# Reading an antibody interface with RelE toxin, swap by swap

The target is the RelE toxin of an alphaproteobacterial RelE/RelB toxin-antitoxin system: MHAVIETNAYLSAAKDAGMSDHERTAVVDMIAANPQIGEIMPGCGGARKLRFAKPGKGKSGGYRVISYFAGDDIPVFLLTVFGKGEKVSLSQGERNALAALTKTLRSTL

The starting binder is an antibody Fv, made of VH and VL chains: VH: QVQLVQSGAEVKKPGASVKVSCKAFGYTFTDYYIHWVRQAPGQGLEWVGWILPENGGTNYAQKFQGRVTMTRDTSISTAYMELSRLRSDDTAVYYCARYDILTDSLDIWGQGTMVTVSS VL: DIQMTQSPSSVSASVGDRVTIACRASESKNIELNWYQQRPGKAPQLLIYADDELHSGVPSRFSGSGSGTDFTLTINSLQPEDFATYYCQQSTYGPWTFGGGTKLEIK

The two are predicted to dock like this:
Amino acid sequence: MHAVIETNAYLSAAKDAGMSDHERTAVVDMIAANPQIGEIMPGCGGARKLRFAKPGKGKSGGYRVISYFAGDDIPVFLLTVFGKGEKVSLSQGERNALAALTKTLRSTL
Amino acid sequence: QVQLVQSGAEVKKPGASVKVSCKAFGYTFTDYYIHWVRQAPGQGLEWVGWILPENGGTNYAQKFQGRVTMTRDTSISTAYMELSRLRSDDTAVYYCARYDILTDSLDIWGQGTMVTVSS
Amino acid sequence: DIQMTQSPSSVSASVGDRVTIACRASESKNIELNWYQQRPGKAPQLLIYADDELHSGVPSRFSGSGSGTDFTLTINSLQPEDFATYYCQQSTYGPWTFGGGTKLEIK
């Protein structure tokens, strides 16, 4: 099981998206079991996006979780989350913010 | 204007190779995956694979593994698909399409390139 | 691999009709479904993504729904320009598989 860190930005975004504690735990468990899950987000410093469906609600209420895997001996960081359909594009500023965050995480460790 | 423009129709003999180009306009080429999808005459859509222009990474459908090579040239915003050891059942229109990871969908399609394989 | 099965393979309907097209996944995984429209001689165009989200510029007479393995595309008040073939696609798990298509003919 790989270590997973919910960043303060992620926790704030999860609250804003209406994620329950049960849903947050399920996301952590999924990523801990497969730390490289999801697809690379181009231009975002190696961040990955994965889907997480709401339990019992089907797909219309699901989430997109943005994570960063830096290496086998470093925790996976959860960077942000948003609801399905909530974001249809990333501004250059949003890409830059994700890339800056991943750079900081790499250099601090 | 966002668009993908593909190279022209090709006629090939069995055993030959074909290389189709797909040039991107109106958006940052390295910010999106490019998928390749083919359609045999009168048939449905079949996924061939994808390339990520940012790093050149690829993923191919198992049916095409060992016969397809996807590449890109980021300096001219162009993706390529090369299919080797052509057979008559490779006759199809080959599409490139832009994959938007935020929507998980193919939101912009090229016009298609007809590849005919006949003896 | 997740296979997508569409039904019917073709349908004839009149302008103003309501048409429903079905798409079934071979496995009950947490998949998301897209719908594409392909007019004769043209490239496919994105219609609906993530089961029920209309792509920009798509008329509100189109809607998607579904859960589990069963998904539908509905066209309310069919228009002459809706004559096309419709494809579903799952975009959650590689390989990205398409349904066999449904050809809609306008009487």
């Amino acid at each position: 099981m790989h270590a997973v860190i919910e960043t303060n930005a992620y926790l704030s975004a999860a609250k804003d998206a209406g994620m329950s504690d049960h849903e947050r735990t399920a996301v952590v468990d999924m990523i801990a079991a497969n730390p490289q899950i999801g697809e690379i987000m181009p231009g975002c410093g190696g961040a990955r996006k994965l889907r997480f469906a709401k339990p019992g609600k089907g797909k219309s209420g699901g989430y997109r979780v943005i994570s960063y895997f830096a290496g086998d001996d470093i925790p996976v960081f959860l960077l942000t989350v948003f609801g399905k359909g909530e974001k249809v594009s990333l501004s250059q500023g949003e890409r830059n913010a994700l890339a800056a965050l991943t750079k900081t995480l790499r250099s601090t460790l | 204007q966002v668009q993908l423009v593909q190279s022209g129709a090709e006629v090939k003999k069995p055993g030959a190779s074909v290389k189709v180009s797909c040039k991107a306009f109106g958006y940052t080429f390295t910010d999106y995956y490019i998928h390749w999808v083919r359609q045999a005459p009168g048939q449905g859509l079949e996924w061939v694979g994808w390339i990520l222009p940012e790093n050149g990474g690829t993923n191919y459908a198992q049916k095409f593994q060992g016969r397809v090579t996807m590449t890109r040239d980021t300096s001219i915003s162009t993706a390529y698909m090369e299919l080797s050891r052509l057979r008559s059942d490779d006759t199809a229109v080959y599409y490139c399409a832009r994959y938007d990871i935020l929507t998980d969908s193919l939101d912009i399609w090229g016009q298609g390139t007809m590849v005919t394989v006949s003896s | 691999d997740i296979q997508m099965t569409q039904s019917p393979s073709s349908v004839s309907a009149s302008v103003g009709d309501r048409v429903t097209i079905a798409c079934r996944a071979s496995e009950s995984k947490n998949i998301e479904l897209n719908w594409y429209q392909q007019r004769p001689g043209k490239a496919p165009q994105l219609l609906i993504y993530a089961d029920d989200e209309l792509h920009s510029g798509v008329p509100s007479r189109f809607s998607g729904s579904g859960s589990g393995t069963d998904f539908t595309l509905t066209i309310n008040s069919l228009q002459p320009e809706d004559f096309a073939t419709y494809y579903c696609q799952q975009s959650t798990y590689g390989p990205w598989t398409f349904g066999g298509g449904t050809k809609l003919e306008i009487k």

The site is rich in positive charge. Target Lys49, Arg51 and Arg64 sit on strands and pair with VH Asp104, and the two arginines also meet VL Glu32. Nearby, target loops at Glu39 to Gly43 and Val88 to Leu90 offer VH nonpolar surface and backbone groups, while target Lys59 and Lys84 face VL. Numbering runs sequentially along each chain, not by an antibody scheme.

All structures and binding effects here come from computation rather than measurement. Each variant is compared with the baseline, the best design up to that point.

## VH Tyr99→Glu

Does so basic a site welcome another acid in CDR-H3? This swap is predicted to diminish binding sharply. The tyrosine only grazes target Glu39 and Arg51, yet with glutamate the complex cannot be modelled reliably. Repulsion from target Glu39 may contribute, as may the loss of a ring that supports the antibody loop.

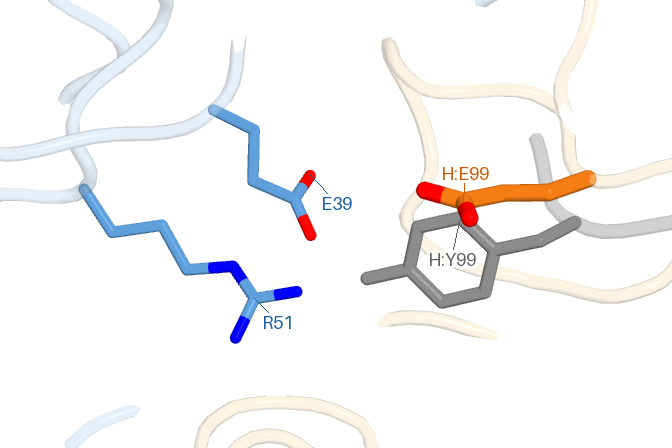
VH Tyr99→Glu near target Glu39 and Arg51, with the old side chain gray, the new one orange and target residues blue. Only one of the repeated predictions is pictured each time, with dashes for its possible hydrogen bonds; the description keeps to bonds found in a majority of the models.

## VH Glu54→Tyr

What happens when an acid in CDR-H2 gives way to an aromatic ring? Predicted binding falls steeply. Glutamate rests against target Pro42 and hydrogen-bonds to the backbone of target Gly43, whereas the variant has no trustworthy bound arrangement. The bulkier tyrosine probably cannot reproduce that bond in the same space.

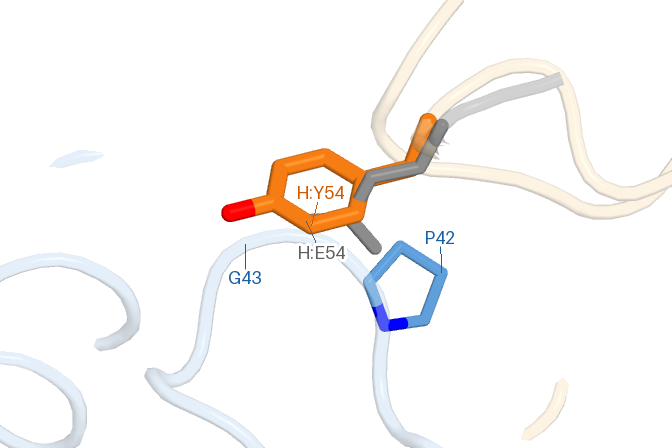
VH Glu54→Tyr beside target Pro42 and Gly43.

## VH Asp31→Phe

Can a nonpolar ring stand in for a charge in CDR-H1? The swap is predicted to boost binding, and this variant becomes the baseline. Aspartate forms a salt bridge with Arg95 on a target helix. Phenylalanine gives that up but still lies against the arginine, and it also reaches target Gly43 and Gln92. Broader packing seems to be worth more here than the charge pair.

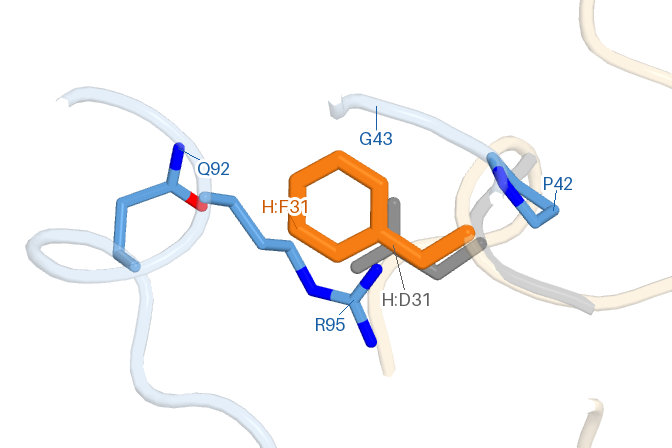
VH Asp31→Phe among target Pro42, Gly43, Gln92 and Arg95.

## VH Phe31→Pro

How does proline fare at the same position? It is expected to diminish binding greatly. The aromatic ring that spans target Gly43, Gln92 and Arg95 is gone, and the antibody's placement becomes uncertain. Proline has little reach and restricts the backbone, so it may also distort CDR-H1.

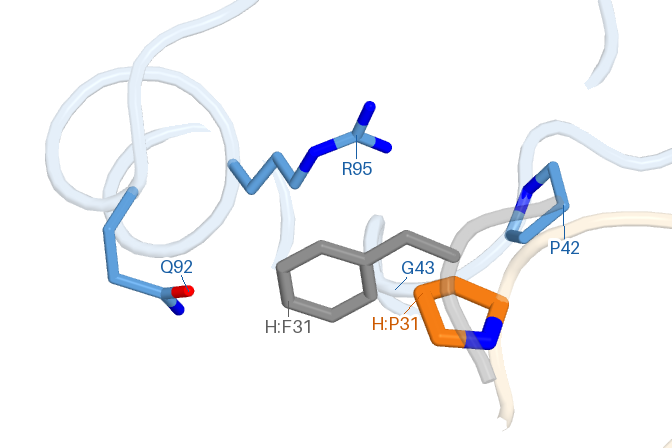
VH Phe31→Pro, laid onto the baseline's pose, with target Pro42, Gly43, Gln92 and Arg95.

## VL Asn30→Asp

Is there anything to gain from an extra negative charge in CDR-L1? Predicted binding is essentially unchanged, so asparagine stays. It sits against target Ala53, which the similarly shaped aspartate only brushes. An alanine offers no charge to pair with, and this small contact appears to count for little.

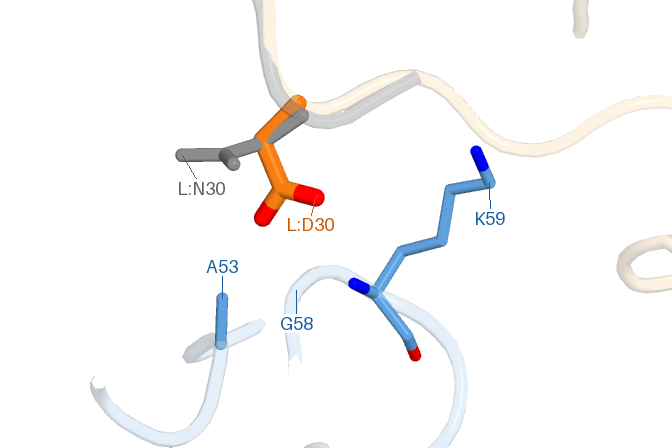
VL Asn30→Asp near target Ala53, Gly58 and Lys59.

## VH Leu102→Ser

What if a leucine in CDR-H3 becomes small and polar? A large loss of binding is predicted. Leucine nestles against target Val88, Ser89 and Leu90, while serine yields no dependable model of the complex. Its short side chain presumably leaves that largely nonpolar patch uncovered.

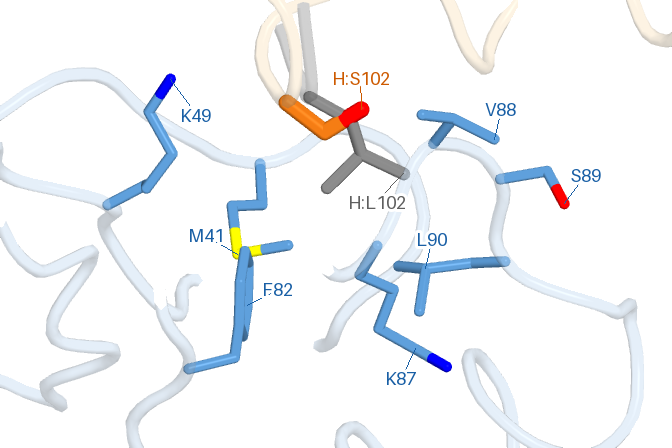
VH Leu102→Ser, laid onto the baseline's pose, with target residues including Val88, Ser89 and Leu90.

## VL Glu53→Gln

Does neutralizing this CDR-L2 acid matter? Computed binding holds about level, and the baseline stands. Glutamate skims target Lys84 and Gly85, and glutamine skims only the glycine. With no salt bridge to lose, the charge seems dispensable.

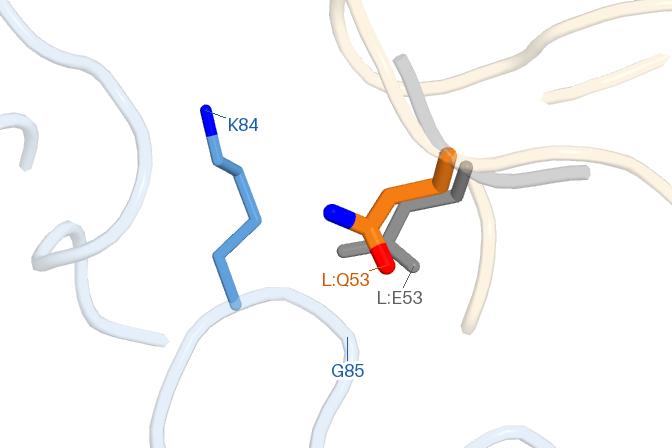
VL Glu53→Gln beside target Lys84 and Gly85.

## VL Gly94→Tyr

How does CDR-L3 take a large side chain in place of glycine? Tyrosine is predicted to boost binding and is carried forward. Glycine has no lasting contact with the target, but tyrosine hydrogen-bonds to target Glu39, and VH Tyr99 now does too. Hydroxyl donors suit a carboxylate, which plausibly explains the gain. Other contacts shift as well: VL Glu53 settles against target Gly85, while VL Glu32 and Thr92 lose contacts with target Arg51.

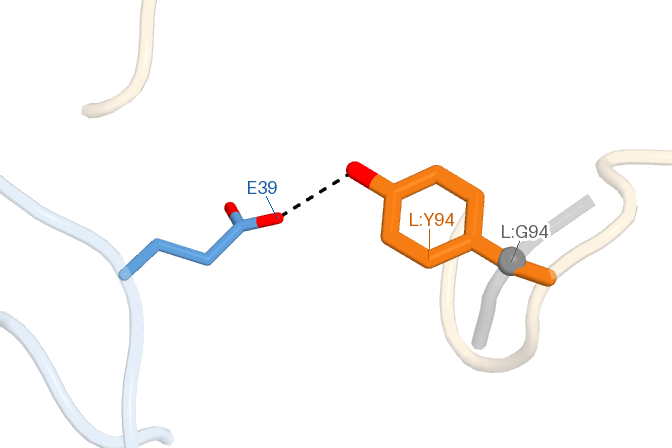
VL Gly94→Tyr with target Glu39.

## VH Phe31→Asn

Would a neutral amide serve CDR-H1 as well as the ring? Asparagine is predicted to diminish binding. It hydrogen-bonds to target Gln92 and still touches target Arg95, but it lacks phenylalanine's packing against target Gly43 and Gln92. Neither the new bond nor an added contact between VL Asp52 and target Lys59 appears to repay that loss.

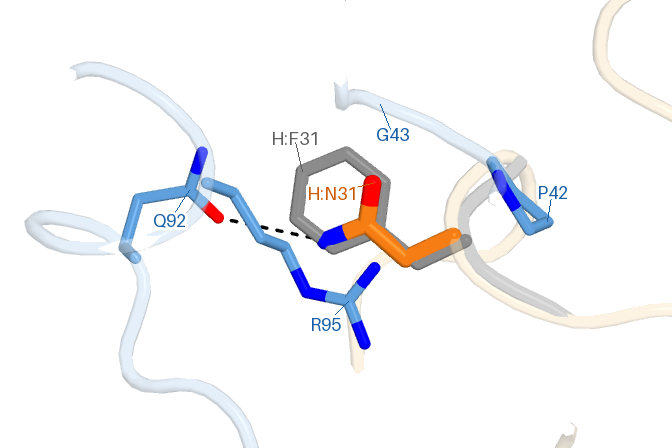
VH Phe31→Asn among target Pro42, Gly43, Gln92 and Arg95.

## VL Asp51→Tyr

What does tyrosine do in place of this CDR-L2 aspartate? Modelled binding weakens. A salt bridge to target Lys84 is exchanged for a hydrogen bond to it and packing against both the lysine and target Ser60. VL Asp52 takes over the salt bridge, and VL Ser91 loses its hydrogen bond to target Arg51. An acid may suit this basic neighborhood better, though the mixed changes point to no single cause.

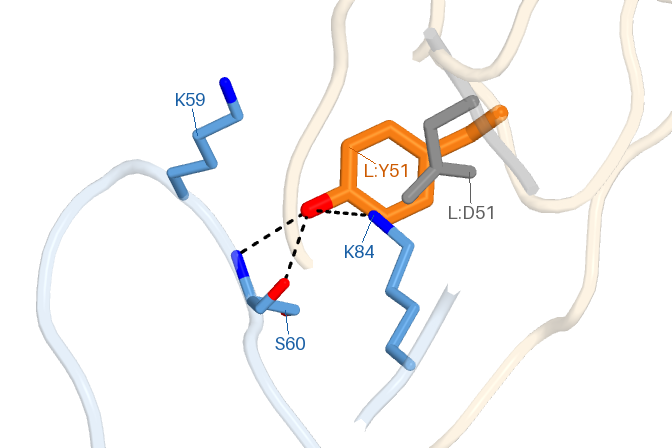
VL Asp51→Tyr near target Lys59, Ser60 and Lys84.

## VL Asn30→Ser

Does a smaller polar residue in CDR-L1 change anything? The prediction for binding hardly moves, and asparagine is kept. Serine, like aspartate, loosens the contact with target Ala53 at no evident cost, again suggesting that little depends on it.

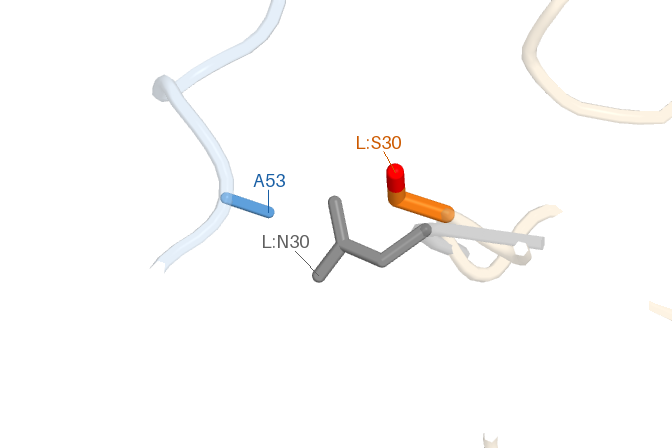
VL Asn30→Ser beside target Ala53.

## VL Tyr94→Ser

Is a hydroxyl enough in CDR-L3 without the ring beneath it? Serine is expected to diminish binding. The hydrogen bond to target Glu39 disappears, and serine finds no stable partner on the target. VL Glu32 and Thr92 recover contacts with target Arg51, but VH Asp104 loses its salt bridge to target Arg64. Reach seems to matter, since glycine and serine both fall short.

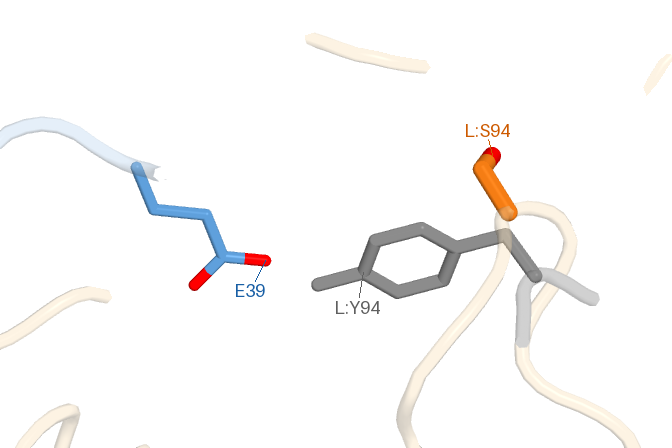
VL Tyr94→Ser with target Glu39.

## VH Tyr33→Leu

Can leucine do the job of a CDR-H1 tyrosine? The swap is predicted to diminish binding severely. Tyrosine lies against target Pro42 and hydrogen-bonds to the backbone of target Ile40, and without it no convincing complex emerges. Leucine has neither a flat face nor a hydroxyl, so either loss could be responsible.

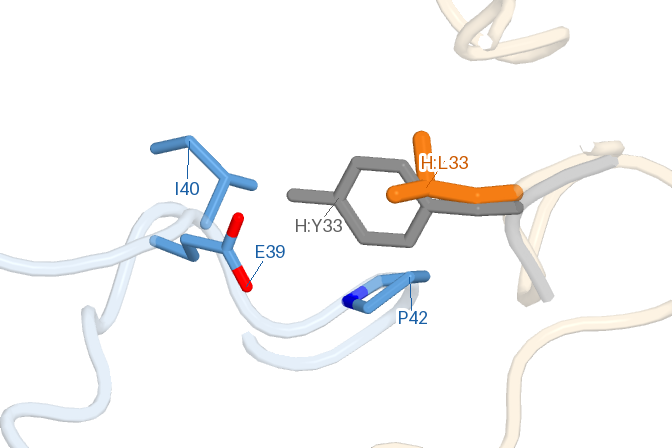
VH Tyr33→Leu, laid onto the baseline's pose, with target Glu39, Ile40 and Pro42.

## VH Phe31→Asp

With VL Tyr94 in place, how does the starting aspartate compare? Going back lowers predicted binding. The salt bridge with target Arg95 returns, but the packing against target Gly43 and Gln92 goes. The preference for phenylalanine thus holds with either glycine or tyrosine at VL position 94.

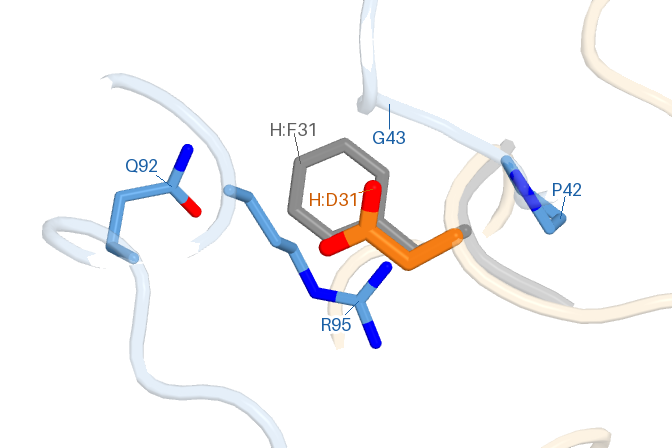
VH Phe31→Asp among target Pro42, Gly43, Gln92 and Arg95.

## VH Leu102→Tyr

What comes of enlarging this CDR-H3 residue? Tyrosine is computed to diminish binding, though less drastically than serine. It keeps leucine's contacts with target Val88, Ser89 and Leu90 and adds target Met41 and Arg95, so contacts alone do not explain the drop. A rigid ring with a polar tip may fit the patch less comfortably than a branched aliphatic chain.

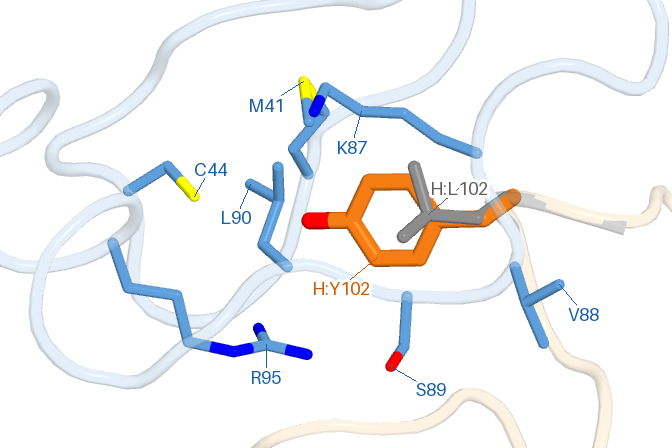
VH Leu102→Tyr with target residues including Met41, Val88, Ser89, Leu90 and Arg95.

## VH Glu54→Leu

Might a nonpolar side chain of about glutamate's size suit CDR-H2? Leucine is predicted to diminish binding by a wide margin. It preserves the contact with target Pro42 but cannot hydrogen-bond to the backbone of target Gly43, and a new contact between VH Leu102 and target Lys87 does not compensate. Together with the tyrosine variant, this suggests that the position needs a well-placed hydrogen-bond acceptor.

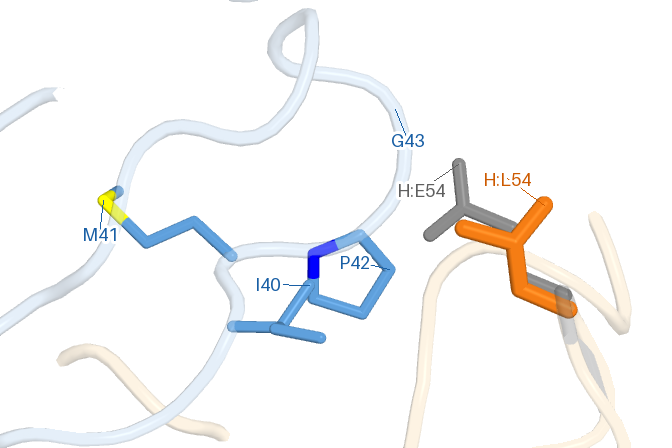
VH Glu54→Leu along target Ile40, Met41, Pro42 and Gly43.

## VL Glu53→His

How does histidine sit in CDR-L2? Binding is predicted to stay much the same, so glutamate remains. Both residues touch target Gly85. The variant adds contacts from VL Tyr49 to that glycine and from VH Leu102 to target Lys87, without evident benefit. As with glutamine, the position looks tolerant.

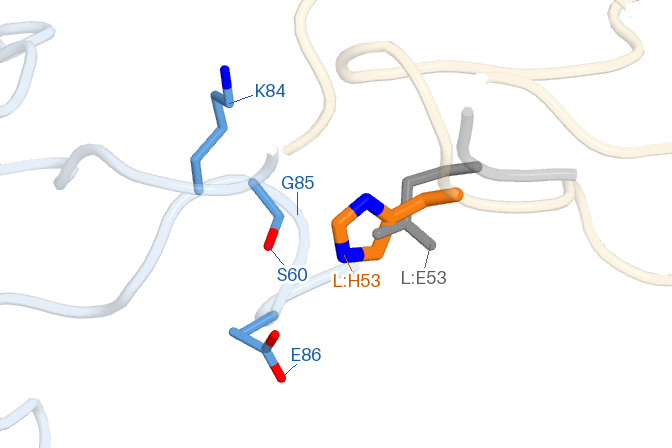
VL Glu53→His near target Ser60, Lys84, Gly85 and Glu86.

## VH Asp100→Glu

Does lengthening a CDR-H3 acid by one carbon make a difference? It is predicted to boost binding, and the swap joins the baseline. Aspartate scarcely reaches target Val88, whereas glutamate lies against target Val88 and Ser89 and hydrogen-bonds to the serine. VH Tyr32 also bonds to that serine, while VH Leu102 touches target Lys87 and bonds through its backbone to target Arg64. These gains apparently outweigh the loss of the salt bridge from VL Asp51 to target Lys84 and of some contacts with target Arg51.

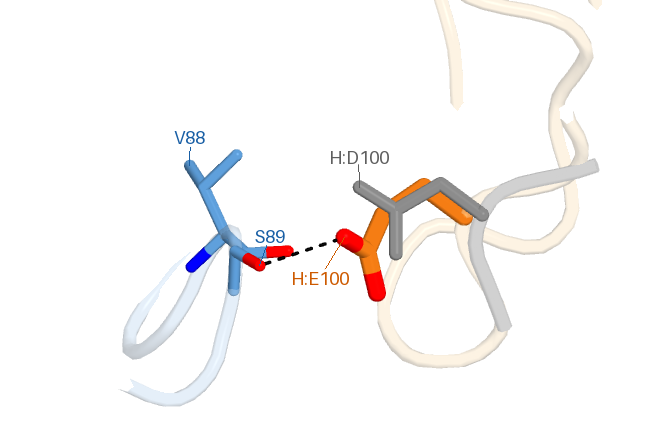
VH Asp100→Glu beside target Val88 and Ser89.

## VH Asp31→Phe, VH Asp100→Glu and VL Gly94→Tyr together

The best design of the series carries these three swaps and is predicted, with a confidently modelled interface, to bind far better than the start: VH: QVQLVQSGAEVKKPGASVKVSCKAFGYTFTFYYIHWVRQAPGQGLEWVGWILPENGGTNYAQKFQGRVTMTRDTSISTAYMELSRLRSDDTAVYYCARYEILTDSLDIWGQGTMVTVSS VL: DIQMTQSPSSVSASVGDRVTIACRASESKNIELNWYQQRPGKAPQLLIYADDELHSGVPSRFSGSGSGTDFTLTINSLQPEDFATYYCQQSTYYPWTFGGGTKLEIK

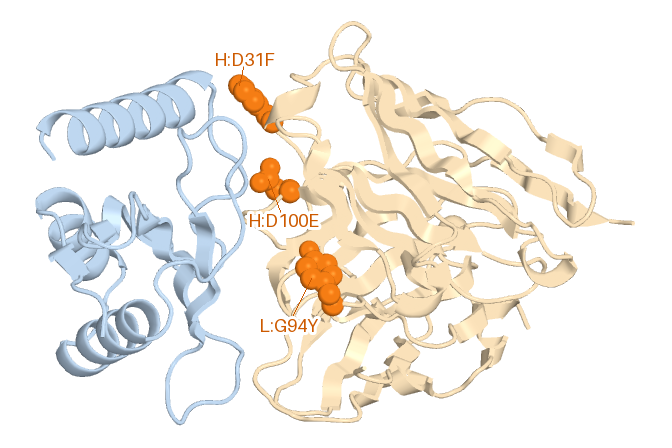
The whole final complex, with the target pale blue, the binder pale orange and the side chains that differ from the start as orange spheres.

## What RelE wants from a binder

The predictions favor a close fit to two target loops. Along target Glu39 to Gly43, they call for VH Tyr33 and Glu54, which combine packing with hydrogen bonds to the target backbone, and for VH Tyr99 and VL Tyr94, whose hydroxyls reach target Glu39. Along target Val88 to Leu90, they prefer a medium-sized aliphatic residue, VH Leu102, and the longer acid, VH Glu100. At the target helix, the ring of VH Phe31 does better than a small polar or acidic side chain.

VH Asp104 and VL Glu32 pair with the target's basic strands, though no variant tests them. VL positions 30 and 53 tolerate the polar alternatives tried.

The models argue against proline at VH 31, leucine at VH 33, leucine or tyrosine at VH 54, glutamate at VH 99, serine or tyrosine at VH 102, and tyrosine at VL 51. Extra negative charge or extra contact is not enough to raise predicted binding, which appears to depend on side chains whose shape and reach match their spot on the target.